The target is an HPr-rel-A system PqqD family peptide chaperone from Betaproteobacteria, possibly just one domain of it: MPIPPDLMPRRAADLEIRDVPEGFVVYDPARDRLHVLNGSATFVLECCDGATRVDELPALLAAAFRLDANPVAEVDACLERLMTEGLLVDAGASART

The starting binder is a nanobody, numbered sequentially along its chain: EVKLVESGGGLVQPGGSLRLSCAASGSISSYFMMGWYRQTPGKQRDLVADISRSGSTSYGDSVKGRFTISRDNTKNTVYLQMNSLKPEDTAVYYCYGAPDFWDSYWGQGTQVTVSS

Structure prediction before any mutation:
């Protein structure tokens, strides 16, 4: 399921986030779930501010993590997982086409 | 599932050298990041060195110029060459691998002790 390239996701409200050396520990009180994000998932979550398009993320990741090619597939998979777990939401809240 | 196994730890005098190895049970060539962290009792793990899948390296400030990370994708192994060791380098050293933008794998750790 491809994520729309012009989607601008944002962090879900009320998450409890703690910095650890390898990334974030995120507690989601609404679902009573704890997540341990690696460095790249943490960076994706941080970039998703409701004003950054999904298609901008691969270049941002490549620069931040010193990659020689844009990690498009990896970003897409990470975004799908973050949305499935409820850590990112659609800023426009569009549920249907 | 990938397993990471560290080796090469031990007791060494200040100024000495050790080479740590981290053998992976599967291919590491596509791993987004491989690296080494260390931990002393009562503290969080600290980044020692990492190497991206593009071969770009970074180092913690306290080890720059003394430690060198490298990888051999044909042997699925990451190395940490530690020179000019100091007592403050004493820690458990953990191999770390991130194959993608979600999963992380850690080794069980190898003790390095630098003591006169």
């Amino acid at each position: 399921m491809p994520i729309p390239p012009d989607l601008m996701p944002r962090r879900a409200a009320d998450l409890e986030i703690r910095d650890v050396p390898e990334g974030f520990v995120v507690y989601d009180p609404a679902r009573d779930r704890l997540h341990v994000l690696n460095g790249s998932a943490t960076f994706v979550l941080e970039c998703c501010d409701g004003a950054t398009r999904v298609d901008e993320l691969p270049a941002l990741l490549a620069a931040a993590f010193r990659l020689d090619a844009n990690p498009v597939a990896e970003v897409d998979a990470c975004l799908e997982r973050l949305m499935t777990e409820g850590l990112l939401v659609d800023a426009g809240a569009s549920a249907r086409t | 599932e990938v397993k990471l196994v560290e080796s090469g730890g031990g007791l060494v005098q200040p100024g000495g050298s050790l080479r740590l190895s981290c053998a992976a049970s599967g291919s590491i060539s596509s791993y987004f990041m491989m690296g080494w962290y260390r931990q002393t009792p009562g503290k969080q793990r600290d980044l020692v060195a990492d190497i991206s899948r593009s071969g770009s390296t970074s180092y913690g400030d306290s080890v720059k110029g003394r430690f060198t990370i490298s990888r051999d994708n044909t042997k699925n192994t990451v190395y940490l060459q530690m020179n000019s060791l100091k007592p403050e380098d004493t820690a458990v050293y953990y191999c770390y691998g991130a194959p993608d933008f979600w999963d992380s794998y850690w080794g069980q750790g190898t003790q390095v002790t630098v003591s006169s």

The site has two main parts. At a target loop running from Arg66 to Asp68, the binder's CDR2 makes hydrogen bonds and a salt bridge. Nearby, CDR3 lays Phe101 and Trp102 against a largely helical surface and hydrogen-bonds through its backbone to target Asn38. Every structure here is computed, as is every judgment that a change helps or harms binding; nothing is measured. We compare each variant with the incumbent, the best design so far.

We begin in CDR2 with S52Y/S56Y. Both serines hydrogen-bond to target Arg66, Ser52 reaching its backbone. The predicted verdict is greatly reduced binding. No reliable complex emerges, so we have no new contacts to inspect, though two large rings may simply not fit where the serines sat.

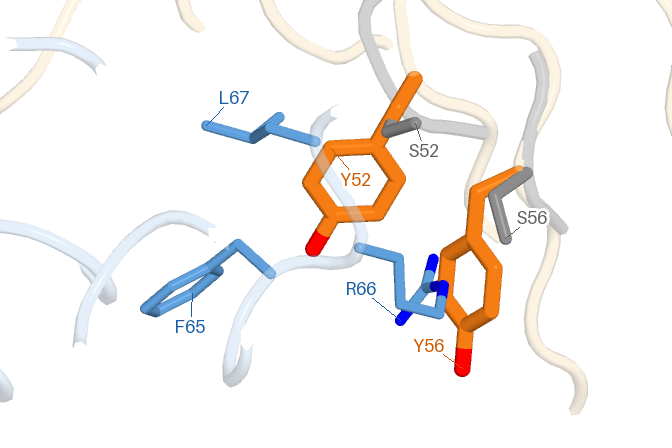
S52Y/S56Y laid onto the earlier pose near target Phe65, Arg66 and Leu67, with old side chains gray, new ones orange and target residues blue. Dashes in these pictures mark polar contacts in a single prediction; the text follows the consensus of the predictions, so the two can differ.

A98D changes a CDR3 alanine that only grazes target Asn38. In terms of predicted binding, it makes the binder superior to the incumbent, and we carry it forward. Asp98 now rests against Asn38. A slightly longer, polar side chain plausibly suits that amide neighbor, although no new hydrogen bond appears.

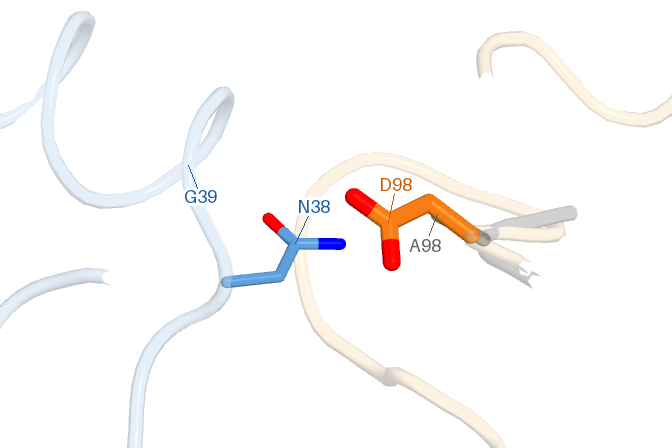
A98D beside target Asn38 and Gly39.

S52I/S56E replaces the two serines that hydrogen-bond to target Arg66. The modeled complex suggests that binding loosens greatly. Both new side chains touch Arg66, but the hydrogen bonds are gone, and the glutamate forms no salt bridge. Binder Ser54 also loses its bonds to target Asp68. Mere contact seems a poor substitute for this polar network.

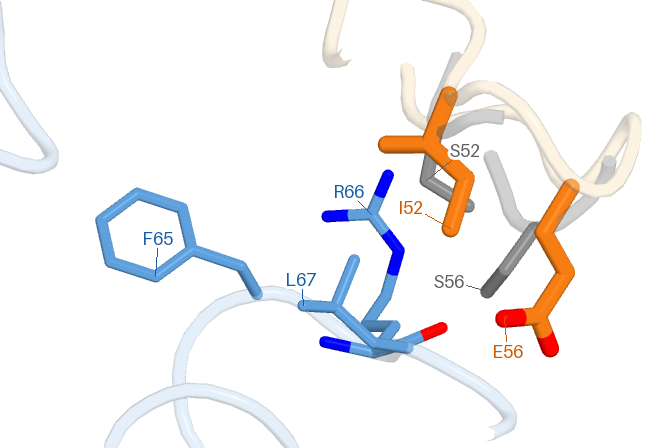
S52I/S56E with target Phe65, Arg66 and Leu67.

S56T/D98I alters both loops, at the serine bonded to target Arg66 and the aspartate lying against target Asn38. Predicted binding trails far behind the incumbent's. The nanobody docks differently, with Thr56 on target Pro21 and Ile98 on target Leu34 and Val36. Trading the aspartate for a greasy side chain may encourage that shift, but we cannot separate the two changes.

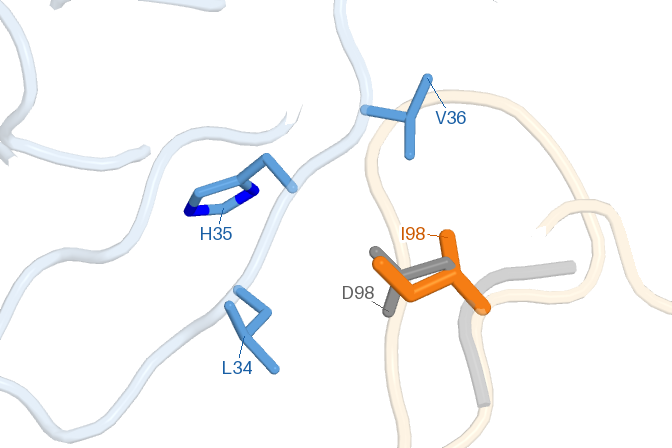
D98I near target Leu34, His35 and Val36, with the old binder laid onto the new pose.

Now take M33I/S56G. Met33, in CDR1, lies against target Phe65, while Ser56 bonds to target Arg66. The computation calls this a gain, and both changes stay. Ile33 keeps the Phe65 contact, Gly56 only brushes Arg66, and binder Trp102 loses contact with target Glu85. The contacts do not explain the gain, but the hydroxyl at 56 appears dispensable.

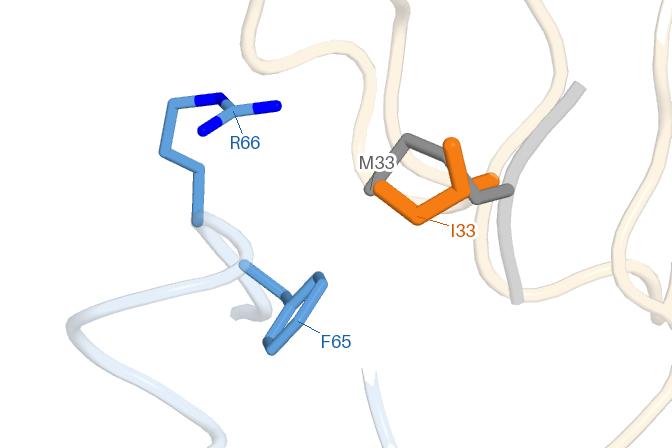
M33I beside target Phe65 and Arg66.

G56Y puts a ring in place of the glycine that skims target Arg66. The verdict from the model is sharply reduced binding. Tyr56 does lie against Arg66, but binder Ile33 leaves target Phe65, and framework residues Tyr37 and Arg45 lose contacts with target Pro21 and Glu22. Since this is a single change, we can infer that bulk here disturbs the fit well beyond CDR2.

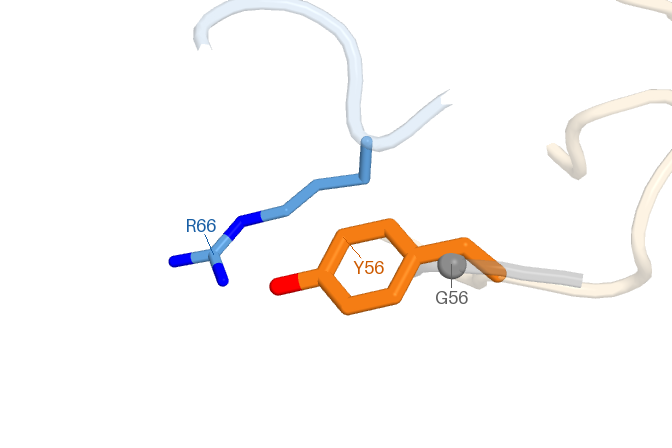
G56Y next to target Arg66.

S58N/S104N changes two serines at the fringe, one in CDR2 just reaching target Arg66, the other in CDR3 just reaching target Asn38. This presumably leaves the binder inferior to the incumbent. Asn58 remains marginal, while Asn104 settles on Asn38. Binder Asp98 gains hydrogen bonds to target Asn38 and Ser40, and binder Asp100 pairs with target Arg81. But Asp100 loses its backbone bond to Asn38, and binder Arg53 its salt bridge to target Glu74. The new bonds apparently do not repay the lost ones.

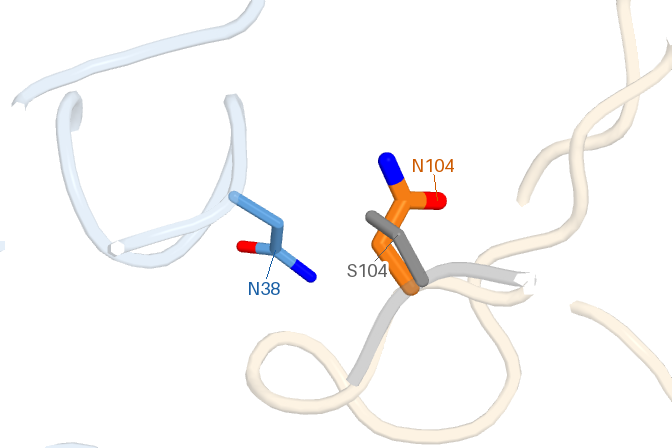
S104N beside target Asn38.

Y31F/F32I/F101I/D103H spans CDR1 and CDR3. Tyr31 has no lasting contact, and Phe32 touches target Leu67 and Glu74. Phe101 sits among target Ser40, Leu61, Pro71, Glu74, Val75 and Cys78, and the backbone of Asp103 bonds to target Asn38. The modeled complex suggests tighter binding, so this becomes the incumbent. Phe31 still makes no stable contact, and Ile32 keeps Leu67. Ile101 fills much the same pocket, adding target Ala41 and giving up Pro71. His103 keeps the backbone bond and adds a hydrogen bond to target Arg81. That bond and the pocket fit may both help, but no change earns the credit alone.

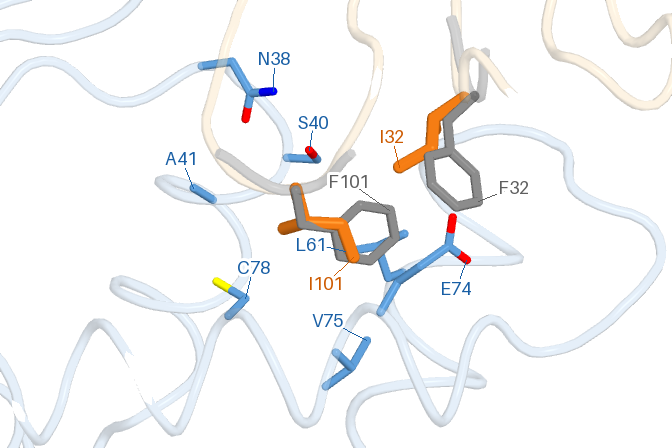
F101I and F32I with target Asn38, Ser40, Ala41, Leu61, Glu74, Val75 and Cys78.

In I33Y/D50Q, the outgoing isoleucine touches target Phe65, and the outgoing CDR2 aspartate forms a salt bridge with target Arg66. Expected binding falls far short of the incumbent's. The model finds no trustworthy pose. Glutamine cannot supply the charge that paired with Arg66, and tyrosine may crowd Phe65; either could be responsible.

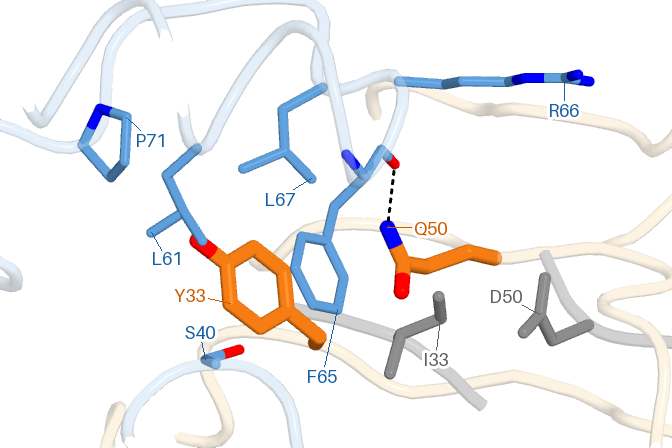
I33Y/D50Q near target Phe65, Arg66 and Leu67.

I32S/S54A changes two neighbors of target Leu67, of which Ser54 also hydrogen-bonds to the backbone of target Asp68. The prediction comes back as a heavy loss. Ser32 has no consistent contact, and Ala54 merely touches Asp68. Binder Ile101 picks up target Pro71, but the binder loses both the Arg53 salt bridge to target Glu74 and a Gly56 backbone bond to target Arg66. Removing a hydrophobic contact and a hydroxyl together probably loosens this whole edge.

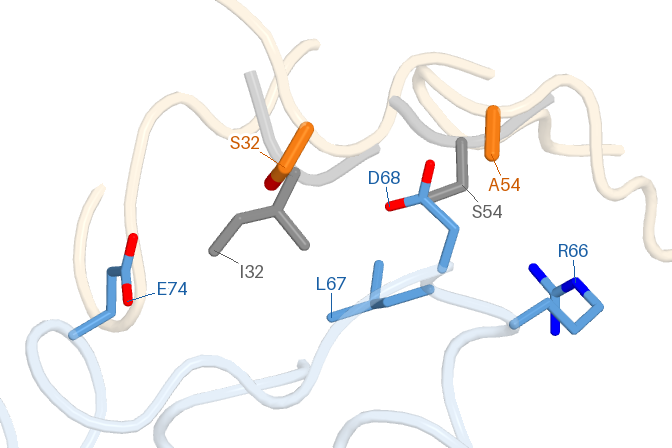
I32S/S54A with target Arg66, Leu67, Asp68 and Glu74.

I33L/S58G replaces the isoleucine against target Phe65 and the serine at the margin of target Arg66. The computed verdict is improved binding, and we keep both changes. Leu33 still meets Phe65, and Gly58 hardly reaches Arg66, so the contacts offer no explanation. Leucine's shape may fit better, or glycine may let CDR2 relax.

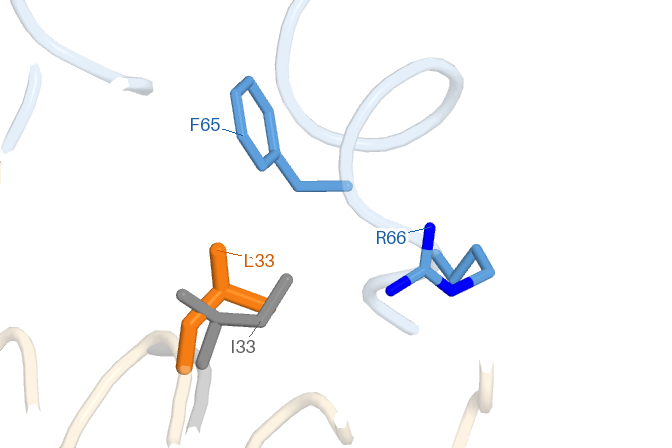
I33L beside target Phe65 and Arg66.

G58L/I101F changes the glycine that grazes target Arg66 and the isoleucine in the pocket around target Leu61, Val75 and Cys78. For binding, the model rates this variant inferior to the incumbent. Leu58 adds little contact. Phe101 reaches target Phe65 and Pro71 but leaves Ala41, and binder Ile32 gains target Glu74. Meanwhile, binder Thr57 loses its backbone bond to target Arg66. Disturbing CDR2 may be the cost, so we cannot blame phenylalanine alone.

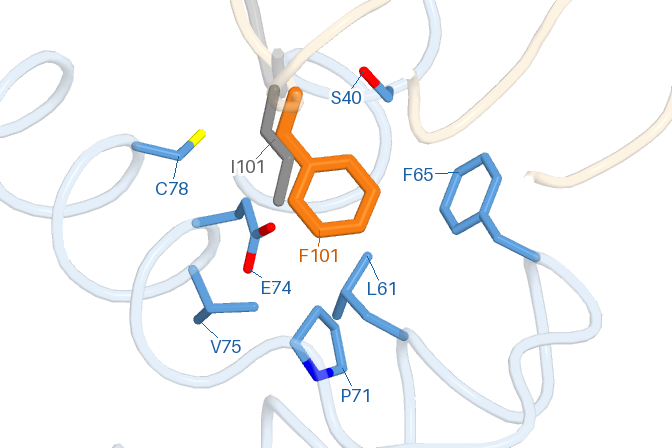
I101F among target Ser40, Leu61, Phe65, Pro71, Glu74, Val75 and Cys78.

Next comes L33Y/S54Y/T57K/G58S. Leu33 touches target Phe65, Ser54 bonds to target Asp68, Thr57 bonds through its backbone to target Arg66, and Gly58 skims that arginine. The modeled complex suggests much looser binding. Tyr33 hydrogen-bonds to the Phe65 backbone and reaches target Leu67. Tyr54 lies on target Asp68 and Ala69 without the old bond, Lys57 loses touch, and Ser58 stays peripheral. Some bonds form elsewhere, but binder Tyr37 lets go of target Pro21 and Glu22. The larger side chains probably shift how the nanobody sits.

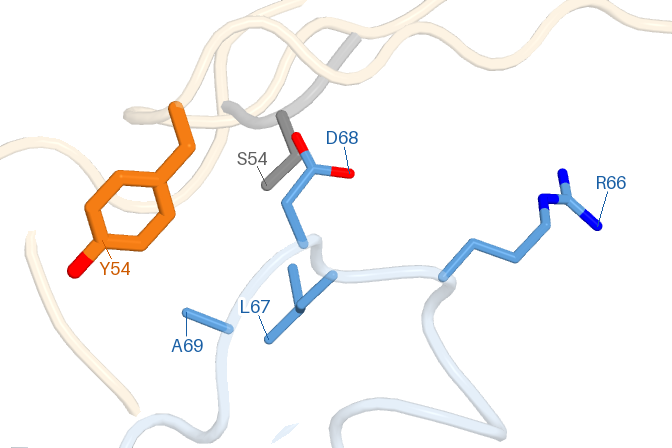
S54Y with target Arg66, Leu67, Asp68 and Ala69.

D98P/S104A changes two CDR3 residues beside target Asn38, the aspartate resting on it and the serine only brushing it. Predicted binding lags far behind the incumbent's. No dependable pose is found. Proline removes a polar side chain and constrains the backbone, which could distort the loop that holds Asn38, though the alanine may contribute.

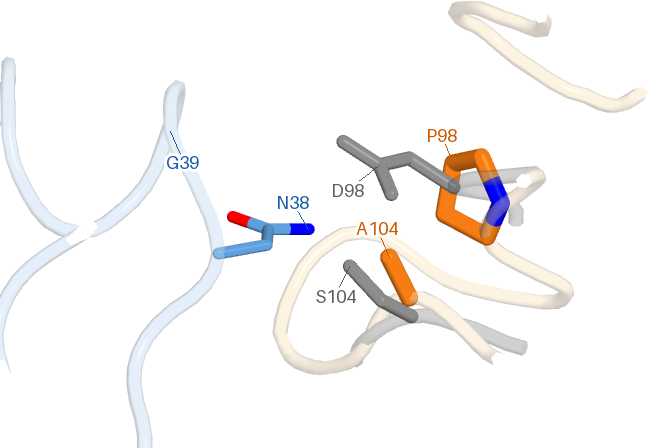
D98P/S104A laid onto the earlier pose, near target Asn38 and Gly39.

Consider R53Y/S54Y/T57V/I101H. Arg53 pairs with target Glu74, Ser54 and Thr57 bond to target Asp68 and Arg66 respectively, and Ile101 occupies the helical pocket. The computed result is a large loss. The model cannot place this binder with confidence. Giving up a salt bridge and a small hydroxyl side chain while putting a polar ring into a mostly hydrophobic pocket offers several possible causes.

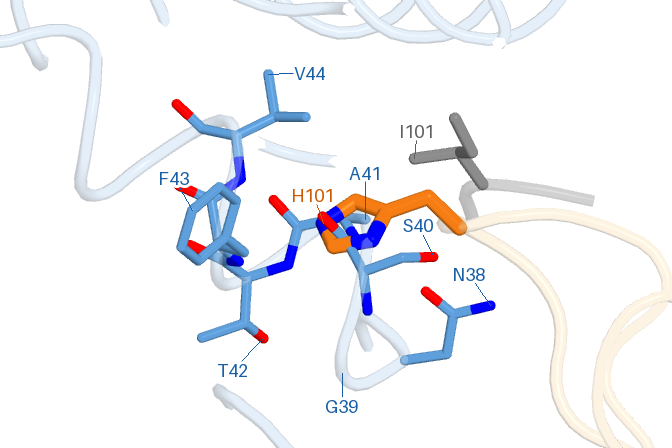
I101H laid onto the earlier pose, near target Asn38, Ser40, Ala41 and Val44.

S52R/R53G changes the serine bonded to the backbone of target Arg66 and the arginine paired with target Glu74. The predicted verdict is severely reduced binding. Arg52 bonds to the backbone of target Phe65 but brings its positive charge close to Arg66, and binder Asp50 loses its salt bridge there. Gly53 only grazes target Asp68. Charge repulsion and two missing salt bridges are the likely reasons.

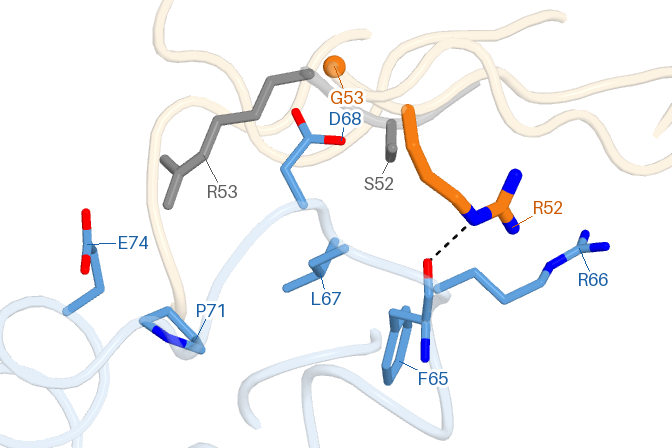
S52R/R53G with target Phe65, Arg66, Leu67, Asp68, Pro71 and Glu74.

The best design overall carries Y31F/F32I/M33L/S56G/S58G/A98D/F101I/D103H. Its interface is modeled with confidence, and it is predicted to bind far better than the starting nanobody: EVKLVESGGGLVQPGGSLRLSCAASGSISSFILMGWYRQTPGKQRDLVADISRSGGTGYGDSVKGRFTISRDNTKNTVYLQMNSLKPEDTAVYYCYGDPDIWHSYWGQGTQVTVSS

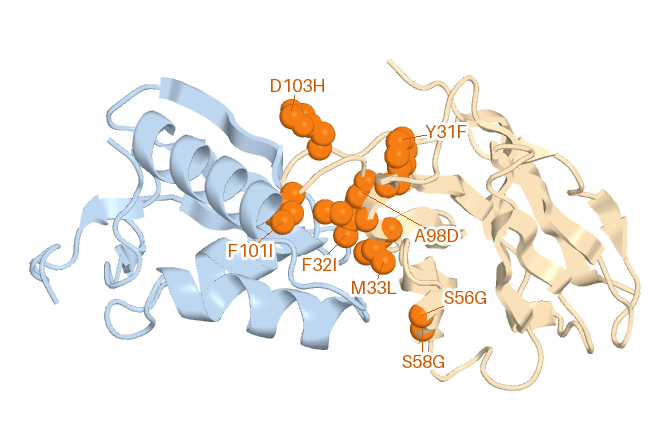
The final complex, with the target pale blue, the binder pale orange and side chains that differ from the start as orange spheres.

So what does this target want from a binder? Around its Arg66 loop, the predictions favor a compact CDR2 with matched charges: Asp50 facing target Arg66, Arg53 facing target Glu74, and serines at 52 and 54 bonding to the target backbone. Glycines at 56 and 58 go with the better designs, as do backbone bonds from 56 and 57 to Arg66. In CDR1, they favor aliphatic side chains, Ile32 on target Leu67 and Leu33 on target Phe65.

In CDR3, the predictions favor a hydrophobic residue at 101, isoleucine in the best design, and a polar aspartate at 98 beside target Asn38. Binder positions 100, 102 and 103 hold Asn38 through their backbones, and His103 also reaches target Arg81. Trp102 covers target Leu37, Arg81 and Leu82, while framework Tyr37, Gln44, Arg45 and Trp106 meet target Pro21 and Glu22, though none of these five binder residues was varied.

Remembering that most changes came in groups, the predictions argue against bulk at 52, 54 and 56, tyrosine at 33, isoleucine or proline at 98, and positive charge beside target Arg66. They also warn against buying new contacts at the price of existing salt bridges and backbone hydrogen bonds.